The target is a DUF2158 domain-containing protein from Paracoccaceae.

Target sequence: MKVELGSVVYLKSGGPLMTVEELGEHADARCAWFVDLAVQREWFALAALQPQDPPKAGVASPAKKVVK

Starting antibody Fv, numbered sequentially along each chain: VH: QVQLPESGPRLVKPSETLSLTCSVSGESISSGYSSWTWIRQHPGKGLEWIGNILPSGSTSYSPSLKTRLTISIDTSKNQFYLRLNSATAADTAVYYCARMTRYYDYESDEVIQMVVWGQGTTVTVSS VL: DIVMTQSPLSLPVTPGEPASISCRSSQSLLNSNGLTFLDWYLQKPGQSPQLLIYLVSNRASGVPDRFSGSGSGTYFTLKISRVEAEDVGVYYCMQSLSRHSTFGQGTKVEIK

Backbone model:
């Protein structure tokens, strides 16, 4: 298993969910996340990141959002 | 599996542009972990790294060739290219393309590295 | 440029005996992420090069365990525990720490 562009990850020590925006040549990735409304970006070693597993197929969402 | 045939003219005249194509089969050239690399080997000499291009379009060039060198990618043709302007006899070499891959495998907690090489194509720069 | 210097440049060997090749870099190949970006390649006669060892000591897929790599910082060693006839060729170290990679000059291994 490996991280890809668009993968959701977090630091193994904890912290916010981040999106992988770029994969580097040194087993690193540039990740983005928000603090309030401001986007933050930093490079992390892939070894320091934990990928978030996607939900399994067939797991129902509790409810759809109603837009009104 | 992945194959990387090089193609282009075998003979280039001095001052003209040396142009080569690497055709990638068995994998999309847009793969996120691969760097698409050119390497050459002069007659009877060792390997010389020329430059690479990443799927992002980012390039890196050998300083000795940088002023004459362009590496580019065409994702619709699944190819990447070498252009070396103002060729001289010193550019006579076997030219290789290579896919260099490095990623972190979360099951083994290891960085995995792999390289696939083309077969090489000989280019002679001569009158 | 990071300069890579190999020794020896020519290495005549007897099958069944060990062989050792050294590679020295003009600056440390250790990255801030704890990895050291030093690889070894073998080019057998008439063939394209092939990856042999990556990140100092990891054998590439299909590489026999008689090959091993070690070292740190600026000094690295490739060892063949018992040379076989198929191991002849030119061995190169390469650094991929900097934005542009560089190869060593090569070490030609041949049967004496």
């Amino acid at each position: 298993m490996k991280v890809e562009l668009g993968s959701v990850v977090y630091l193994k020590s904890g912290g916010p969910l981040m999106t992988v925006e770029e994969l580097g040549e040194h087993a690193d990735a540039r990740c983005a996340w928000f603090v309030d409304l401001a986007v933050q970006r930093e490079w992390f070693a892939l070894a320091a990141l934990q990928p978030q597993d996607p939900p399994k197929a067939g797991v129902a969402s509790p409810a759809k959002k109603v837009v009104k | 599996q992945v194959q990387l045939p090089e193609s282009g003219p075998r003979l280039v005249k001095p001052s003209e542009t040396l142009s080569l194509t690497c055709s990638v089969s068995g994998e999309s050239i847009s793969s996120g972990y691969s760097s698409w690399t050119w390497i050459r080997q002069h007659p009877g000499k060792g390997l010389e790294w020329i430059g690479n291009i990443l799927p992002s379009g980012s390039t890196s060039y050998s300083p000795s060739l940088k002023t004459r060198l362009t590496i580019s990618i065409d994702t619709s043709k699944n190819q990447f290219y070498l252009r070396l302007n103002s060729a001289t006899a010193a550019d006579t070499a076997v030219y290789y393309c290579a896919r260099m891959t490095r990623y972190y495998d979360y099951e083994s907690d290891e960085v995995i590295q792999m390289v696939v090489w083309g077969q090489g194509t000989t280019v002679t720069v001569s009158s | 440029d990071i300069v890579m210097t190999q020794s020896p440049l020519s290495l005549p060997v007897t099958p069944g005996e060990p062989a050792s090749i050294s590679c020295r870099s003009s600056q440390s190949l250790l990255n801030s992420n704890g990895l050291t970006f030093l690889d070894w390649y073998l080019q057998k006669p008439g063939q394209s090069p092939q990856l042999l060892i990556y990140l100092v000591s990891n054998r590439a897929s299909g590489v026999p365990d008689r090959f091993s790599g070690s070292g740190s910082g600026t000094y690295f060693t490739l060892k063949i525990s018992r040379v076989e006839a198929e191991d002849v060729g030119v061995y190169y170290c390469m650094q991929s720490l900097s934005r542009h990679s560089t190869f060593g000059q090569g070490t030609k291994v041949e049967i004496k």

All structures and binding effects here come from computation, and none has been tested experimentally.

## Mutant 1: serine and methionine

For heavy-chain p.Tyr104Ser with light-chain p.Leu97Met, the model expects binding to fall sharply from that of the starting design. Tyr104, in CDR-H3, rests against the target's helical Leu46 and Ala47, while Leu97, in CDR-L3, hydrogen-bonds to target His26 through its backbone. Serine offers little to cover a hydrophobic patch, which may be the trouble, but the mutant has no reliable pose to inspect. The starting design stays.

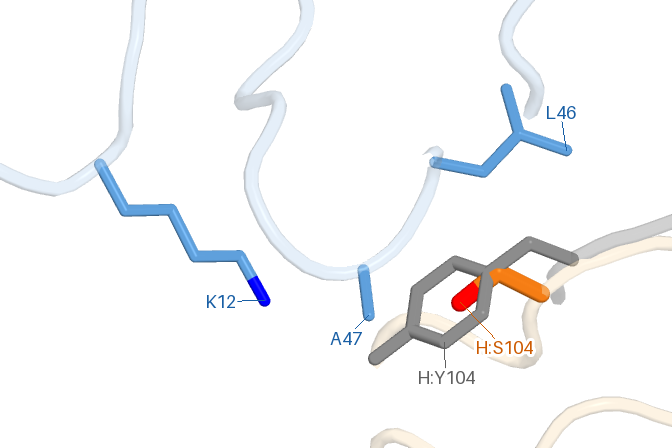
Heavy-chain p.Tyr104Ser with target Lys12, Leu46 and Ala47, showing the old side chain in gray, the new one in orange and target residues in blue. Dashes in these pictures mark polar contacts in a single prediction; the text goes by what most predictions agree on, which may be fewer bonds.

## Mutant 2: tyrosine and isoleucine

In this binder, heavy-chain p.Asp105Tyr with light-chain p.Leu35Ile greatly reduces predicted binding. Asp105 hydrogen-bonds to the backbone of Met1, the target's first residue, whereas Leu35 only grazes target His26 and Ala27. A bulky ring is a poor mimic of a small carboxylate, though the model cannot place this complex with confidence and the cause is uncertain. We keep neither substitution.

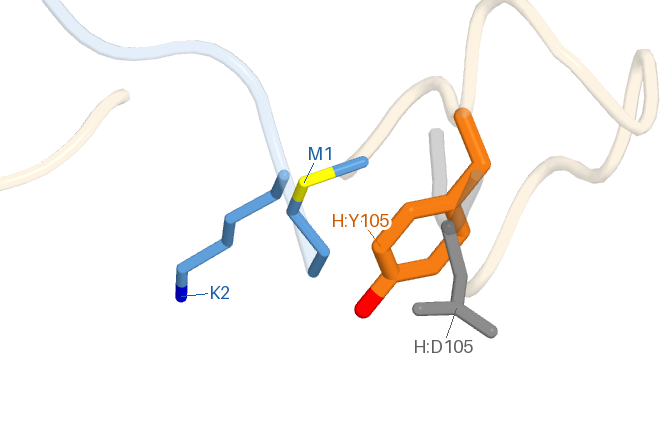
Heavy-chain p.Asp105Tyr, laid onto the earlier design's pose, with target Met1 and Lys2.

## Mutant 3: glutamate and lysine

Should the binder carry heavy-chain p.Asp109Glu and light-chain p.Ser101Lys, its affinity is predicted to rise. Ser101, in CDR-L3, has no lasting contact with the target, but the longer, positively charged lysine forms a salt bridge with target Glu25. Position 109 merely gives up a faint touch on target Lys12. The salt bridge is the likelier explanation, although the substitutions are not tested separately. Both carry forward into the best design so far, the baseline for each new mutant.

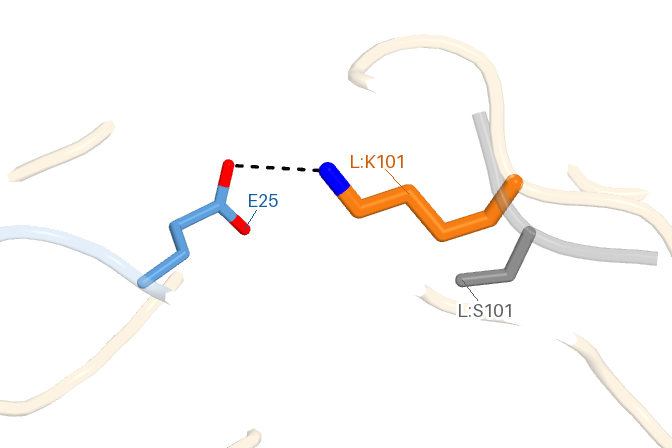
Light-chain p.Ser101Lys with target Glu25.

## Mutant 4: aspartate and tyrosine

With heavy-chain p.Glu107Asp and light-chain p.Asn31Tyr in place, predicted binding rises. Glu107 only brushes target Met1, while the shorter aspartate hydrogen-bonds to its backbone. In CDR-L1, Asn31 hardly reaches target His26, but tyrosine lies against it and hydrogen-bonds to target Asp28. Each substitution turns a marginal contact into a definite one, so either or both could be helping. Both join the best design so far.

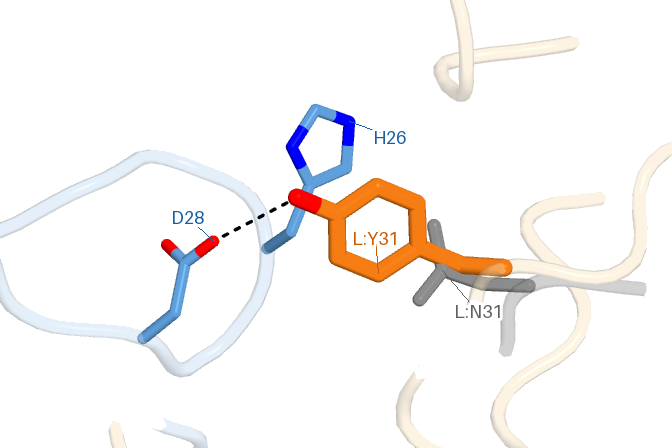
Light-chain p.Asn31Tyr with target His26 and Asp28.

## Mutant 5: aspartate and isoleucine

For heavy-chain p.Arg102Asp with heavy-chain p.Tyr104Ile, the model expects a steep fall in binding. Arg102 hydrogen-bonds to the backbone of target Glu25, and aspartate would put a negative charge near that acidic residue. Isoleucine, meanwhile, removes the ring that covers target Leu46 and Ala47. Either could hurt, but no dependable pose emerges to tell us, and the pair is dropped.

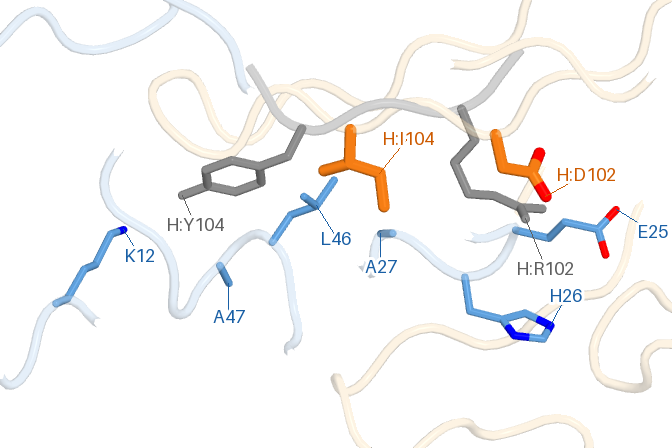
Heavy-chain p.Tyr104Ile and p.Arg102Asp with target Glu25, Leu46, Ala47 and nearby residues.

## Mutant 6: leucine and phenylalanine

In this binder, heavy-chain p.Asp105Leu with light-chain p.Tyr31Phe sharply reduces predicted binding. Leucine's side chain cannot hydrogen-bond, and it only skims target Met1 and Lys2. Heavy-chain Asp107 also loses its bond to Met1. Phe31 still lies against target His26 but lacks the hydroxyl that reaches target Asp28. A new contact between heavy-chain Ser56 and target Glu22 apparently cannot offset these polar losses. Neither substitution stays.

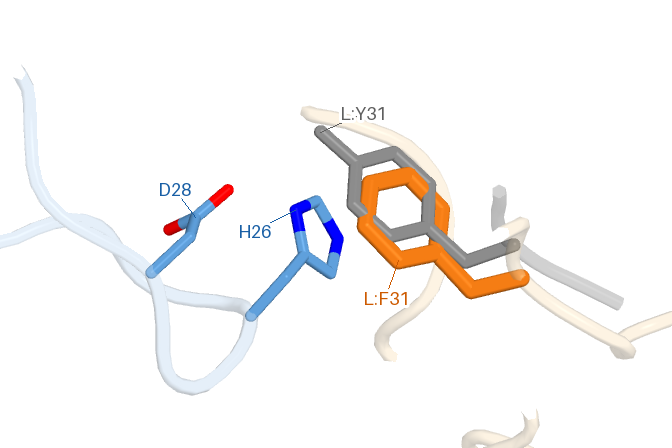
Light-chain p.Tyr31Phe with target His26 and Asp28.

## Mutant 7: methionine and tyrosine

Should the binder carry heavy-chain p.Tyr104Met and light-chain p.Phe37Tyr, its affinity is expected to fall a long way. Locally, little looks amiss: Met104 still covers target Leu46 and Ala47, and Tyr37 keeps phenylalanine's contact with target His26 while adding a hydrogen bond to its backbone. Elsewhere in the heavy chain, Ser56 gains target Glu22, but Asp105 lets go of target Met1 and Val111 leaves target Ala27. Those losses suggest that CDR-H3 sits less well, and we pass on this mutant.

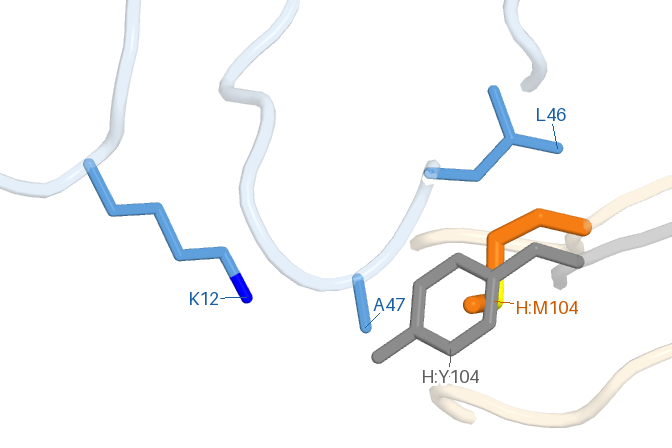
Heavy-chain p.Tyr104Met with target Lys12, Leu46 and Ala47.

## Mutant 8: glutamate and glutamine

With heavy-chain p.Asp107Glu and heavy-chain p.Glu110Gln in place, predicted binding falls. Restoring glutamate at 107 reduces the hydrogen bond with target Met1 to a glancing touch. Position 110 has no consistent target contact either way. This suggests that the shorter acid fits better at 107, though an indirect effect of losing the charge at 110 remains possible. We retain Asp107 and Glu110.

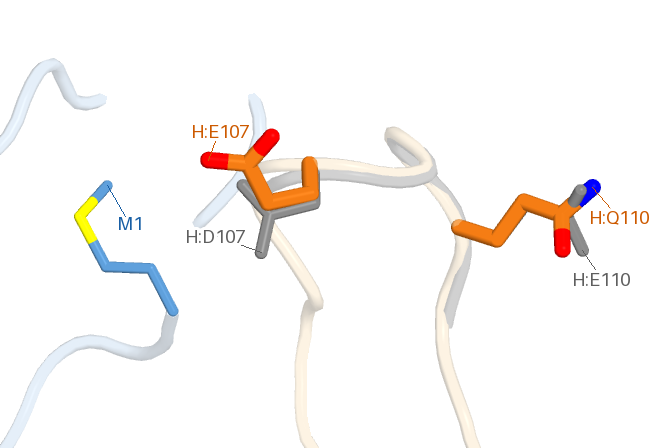
Heavy-chain p.Asp107Glu and p.Glu110Gln with target Met1.

## Mutant 9: asparagine and glycine

For heavy-chain p.Asp105Asn with light-chain p.Leu35Gly, the model expects binding to drop steeply. Asparagine is about the size of aspartate, yet it loses the hydrogen bond to target Met1 and barely reaches that residue. The negative charge may therefore matter, which would make sense beside a chain's amino terminus. Gly35 also gives up leucine's faint contact with target His26 and Ala27 and could loosen CDR-L1. Both are discarded.

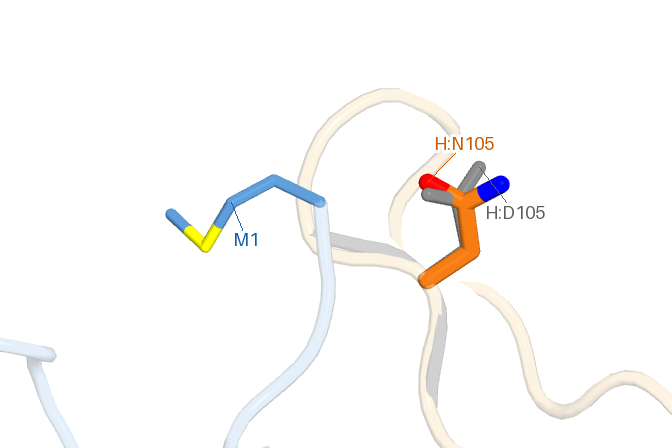
Heavy-chain p.Asp105Asn with target Met1.

## Mutant 10: glutamine and isoleucine

In this binder, heavy-chain p.Tyr103Gln with heavy-chain p.Tyr104Ile strongly reduces predicted binding. Tyr103 leans on target Lys2, whereas glutamine only grazes Lys2 and Leu46. Ile104 keeps its contact with target Leu46 and Ala47, but the losses spread along the heavy chain: Asp105 and Tyr106 lose hydrogen bonds to target Met1, and Tyr33 leaves target Leu23. Glu109 gains a salt bridge with target Lys12, to no apparent avail. The original rings may help hold the loop in shape, and they stay.

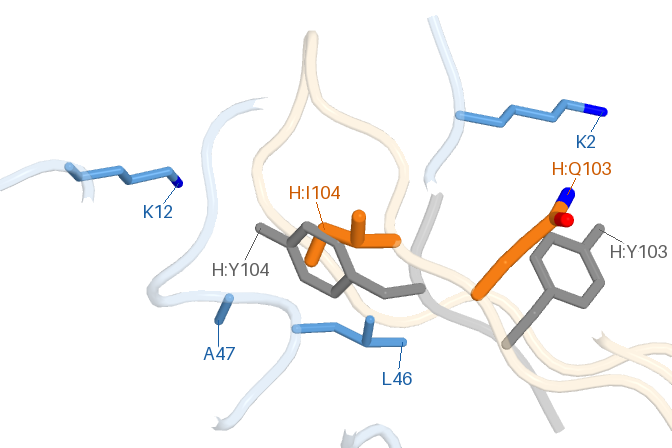
Heavy-chain p.Tyr104Ile and p.Tyr103Gln with target Lys2, Lys12, Leu46 and Ala47.

## Mutant 11: aspartate and valine

Should the binder carry heavy-chain p.Tyr33Asp and heavy-chain p.Asp105Val, its affinity is predicted to fall. Tyr33, in CDR-H1, nestles against target Lys2, Val3 and Leu23 and hydrogen-bonds to the Val3 backbone. Small, charged aspartate seems ill suited to that largely nonpolar surface and only brushes Leu23, while Val105 has no stable contact.

The pose shifts, bringing heavy-chain Ser35 to target Glu25 and Ser56 to target Glu22. In exchange, heavy-chain Tyr103 leaves target Lys2, and Tyr106 and Asp107 lose their hydrogen bonds to target Met1. We keep neither substitution.

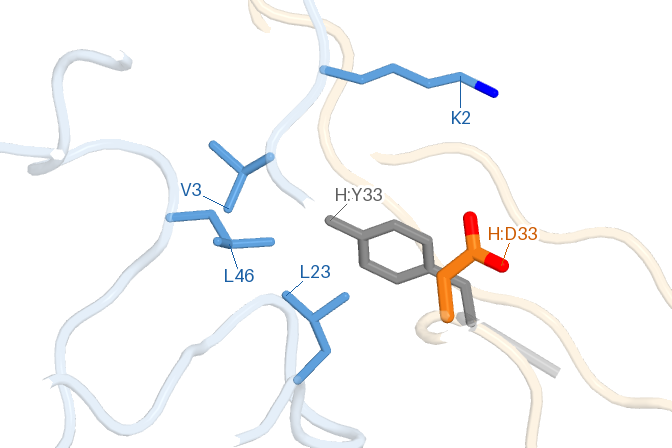
Heavy-chain p.Tyr33Asp with target Lys2, Val3, Leu23 and Leu46.

## Mutant 12: leucine and lysine

With heavy-chain p.Tyr33Leu and heavy-chain p.Asn52Lys in place, modeled binding falls. Leucine keeps the contact with target Lys2 but loses Val3 and Leu23, so hydrophobicity alone does not seem to replace tyrosine. In CDR-H2, Lys52 turns asparagine's hydrogen bond with target Glu25 into a salt bridge. However, heavy-chain Leu54 comes off Glu25, and light-chain Ser96 loses its backbone bond to target His26. The bridge apparently does not repay these losses, and the pair is set aside.

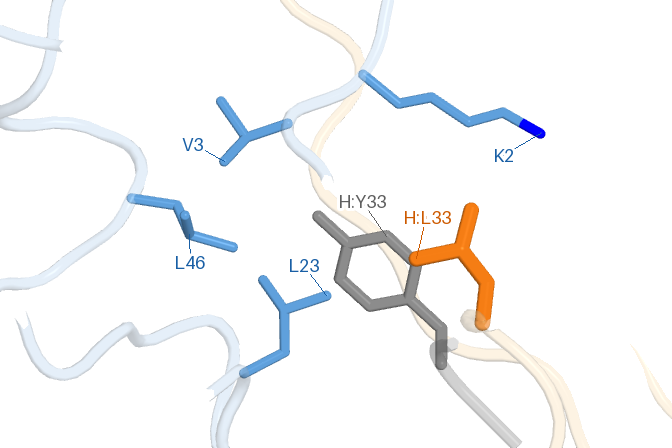
Heavy-chain p.Tyr33Leu with target Lys2, Val3, Leu23 and Leu46.

## Mutant 13: histidine and methionine

For heavy-chain p.Arg102His with heavy-chain p.Tyr104Met, the model expects binding to fall. His102 trades arginine's hydrogen bond to the target Glu25 backbone for one to the Gly24 backbone, and settles against Glu25 and Ala27. Met104 still covers target Leu46 and Ala47. Heavy-chain Tyr33, though, moves from target Lys2 and Val3 to Gly24 and Glu25, which may be the costly change. The best design so far stands.

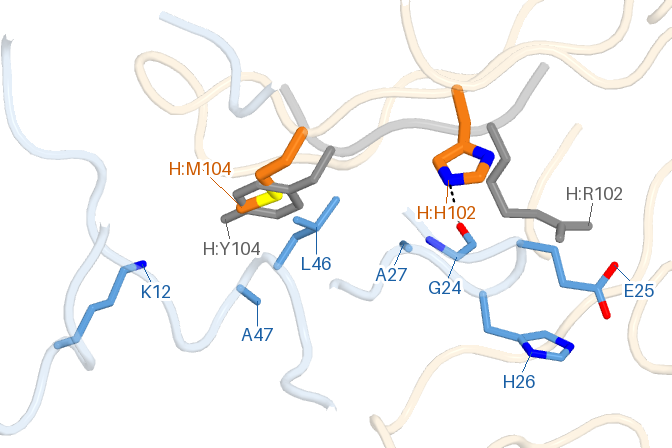
Heavy-chain p.Tyr104Met and p.Arg102His with target Gly24, Glu25, Ala27, Leu46 and Ala47.

## Mutant 14: histidine and proline

In this binder, heavy-chain p.Tyr106His with light-chain p.Ser96Pro reduces predicted binding. Histidine preserves much of tyrosine's role, contacting target Val3 and Pro51 and hydrogen-bonding to the backbones of Met1 and Leu46. It also bonds to the target Leu49 backbone, and heavy-chain Tyr33 gains target Leu46, but the packing of position 106 against Met1 disappears. Pro96 loses serine's backbone bond to target His26, perhaps because proline constrains the loop. Either loss could matter, and neither substitution is kept.

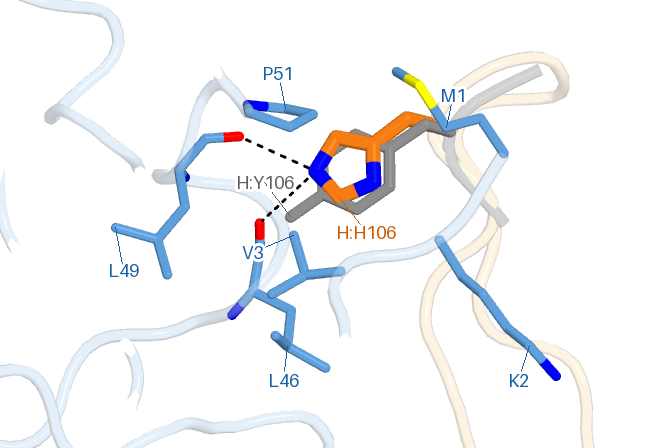
Heavy-chain p.Tyr106His with target Met1, Val3, Leu46, Leu49 and Pro51.

## Mutant 15: leucine and tyrosine

Should the binder carry heavy-chain p.Arg102Leu and heavy-chain p.Val111Tyr, its affinity is predicted to rise. Leucine gives up arginine's hydrogen bond to the target Glu25 backbone and rests on target Ala27. Tyr111 contacts that same alanine, as valine does, but with a larger side chain. Together they may enclose its methyl group more snugly, although we cannot divide the credit. Both enter the best design so far.

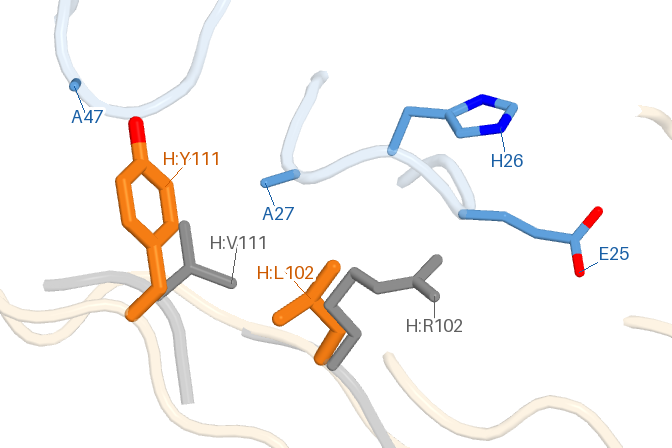
Heavy-chain p.Arg102Leu and p.Val111Tyr with target Glu25, His26, Ala27 and Ala47.

## Mutant 16: lysine and phenylalanine

With heavy-chain p.Met114Lys and light-chain p.Leu97Phe in place, predicted binding stays about level. Position 114 makes no regular target contact with either residue. Phe97 keeps the hydrogen bond to target His26, plausibly because it comes from the binder's backbone. Light-chain Tyr31 loses its bond to target Asp28 without an evident penalty, so that bond may be dispensable. With no clear gain, we leave both substitutions out.

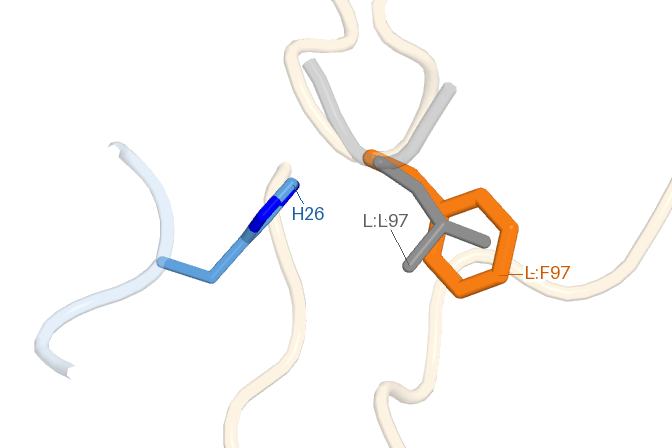
Light-chain p.Leu97Phe with target His26.

## Mutant 17: threonine and leucine

For light-chain p.Tyr31Thr with light-chain p.Phe37Leu, the model expects a large fall in binding. Threonine loses tyrosine's hold on target His26 and Asp28, while Leu37 still contacts His26. Light-chain Leu97 loses its backbone bond to His26 and heavy-chain Tyr106 leaves target Lys2, though light-chain Asn33 gains target Ala45. Removing these aromatic rings probably leaves the histidine poorly enclosed. Neither substitution is kept.

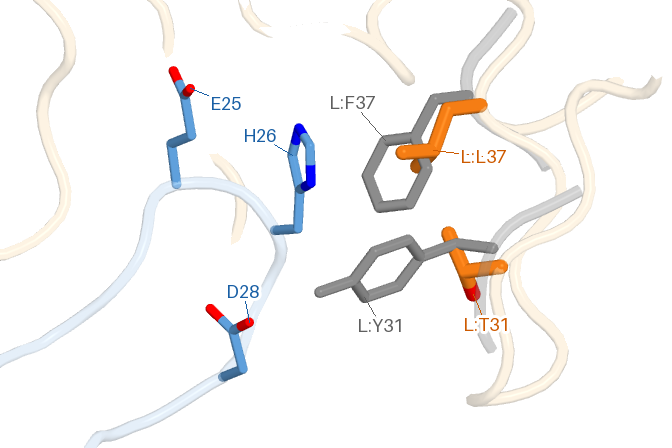
Light-chain p.Phe37Leu and p.Tyr31Thr with target Glu25, His26 and Asp28.

## What the target wants

The best design overall is mutant 15, predicted to bind far better than the start. It carries heavy-chain p.Arg102Leu, p.Glu107Asp, p.Asp109Glu and p.Val111Tyr, plus light-chain p.Asn31Tyr and p.Ser101Lys.

Final sequence: VH: QVQLPESGPRLVKPSETLSLTCSVSGESISSGYSSWTWIRQHPGKGLEWIGNILPSGSTSYSPSLKTRLTISIDTSKNQFYLRLNSATAADTAVYYCARMTLYYDYDSEEYIQMVVWGQGTTVTVSS VL: DIVMTQSPLSLPVTPGEPASISCRSSQSLLYSNGLTFLDWYLQKPGQSPQLLIYLVSNRASGVPDRFSGSGSGTYFTLKISRVEAEDVGVYYCMQSLSRHKTFGQGTKVEIK

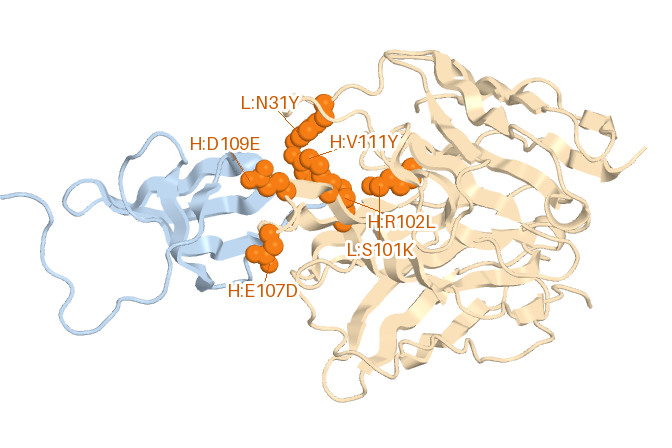
The whole final complex, with the target in pale blue, the binder in pale orange and side chains that differ from the start as orange spheres.

Because the substitutions come in pairs, preferences at single positions are inferences. Around the target's amino terminus and the nearby Leu46 and Ala47, the predictions favor heavy-chain tyrosines at 33, 103, 104 and 106, with short acids at 105 and 107 to hydrogen-bond to the Met1 backbone.

Along the target loop from Glu25 to Ala27, each residue has its own partners. Glu25 is served by a positive charge at light-chain 101, alongside heavy-chain Asn52 and Leu54. His26 suits aromatic rings at light-chain 31 and 37, supported by hydrogen bonds from light-chain Asn33 and the backbone at 96 and 97. Ala27 suits hydrophobic cover from heavy-chain Leu102 and Tyr111.

The predictions argue against replacing heavy-chain Tyr33, Tyr104 or Asp105, since every mutant that does so fares worse, and against stripping the rings from around target His26. Above all, they favor new contacts that leave the hold on target Met1, Val3 and His26 intact.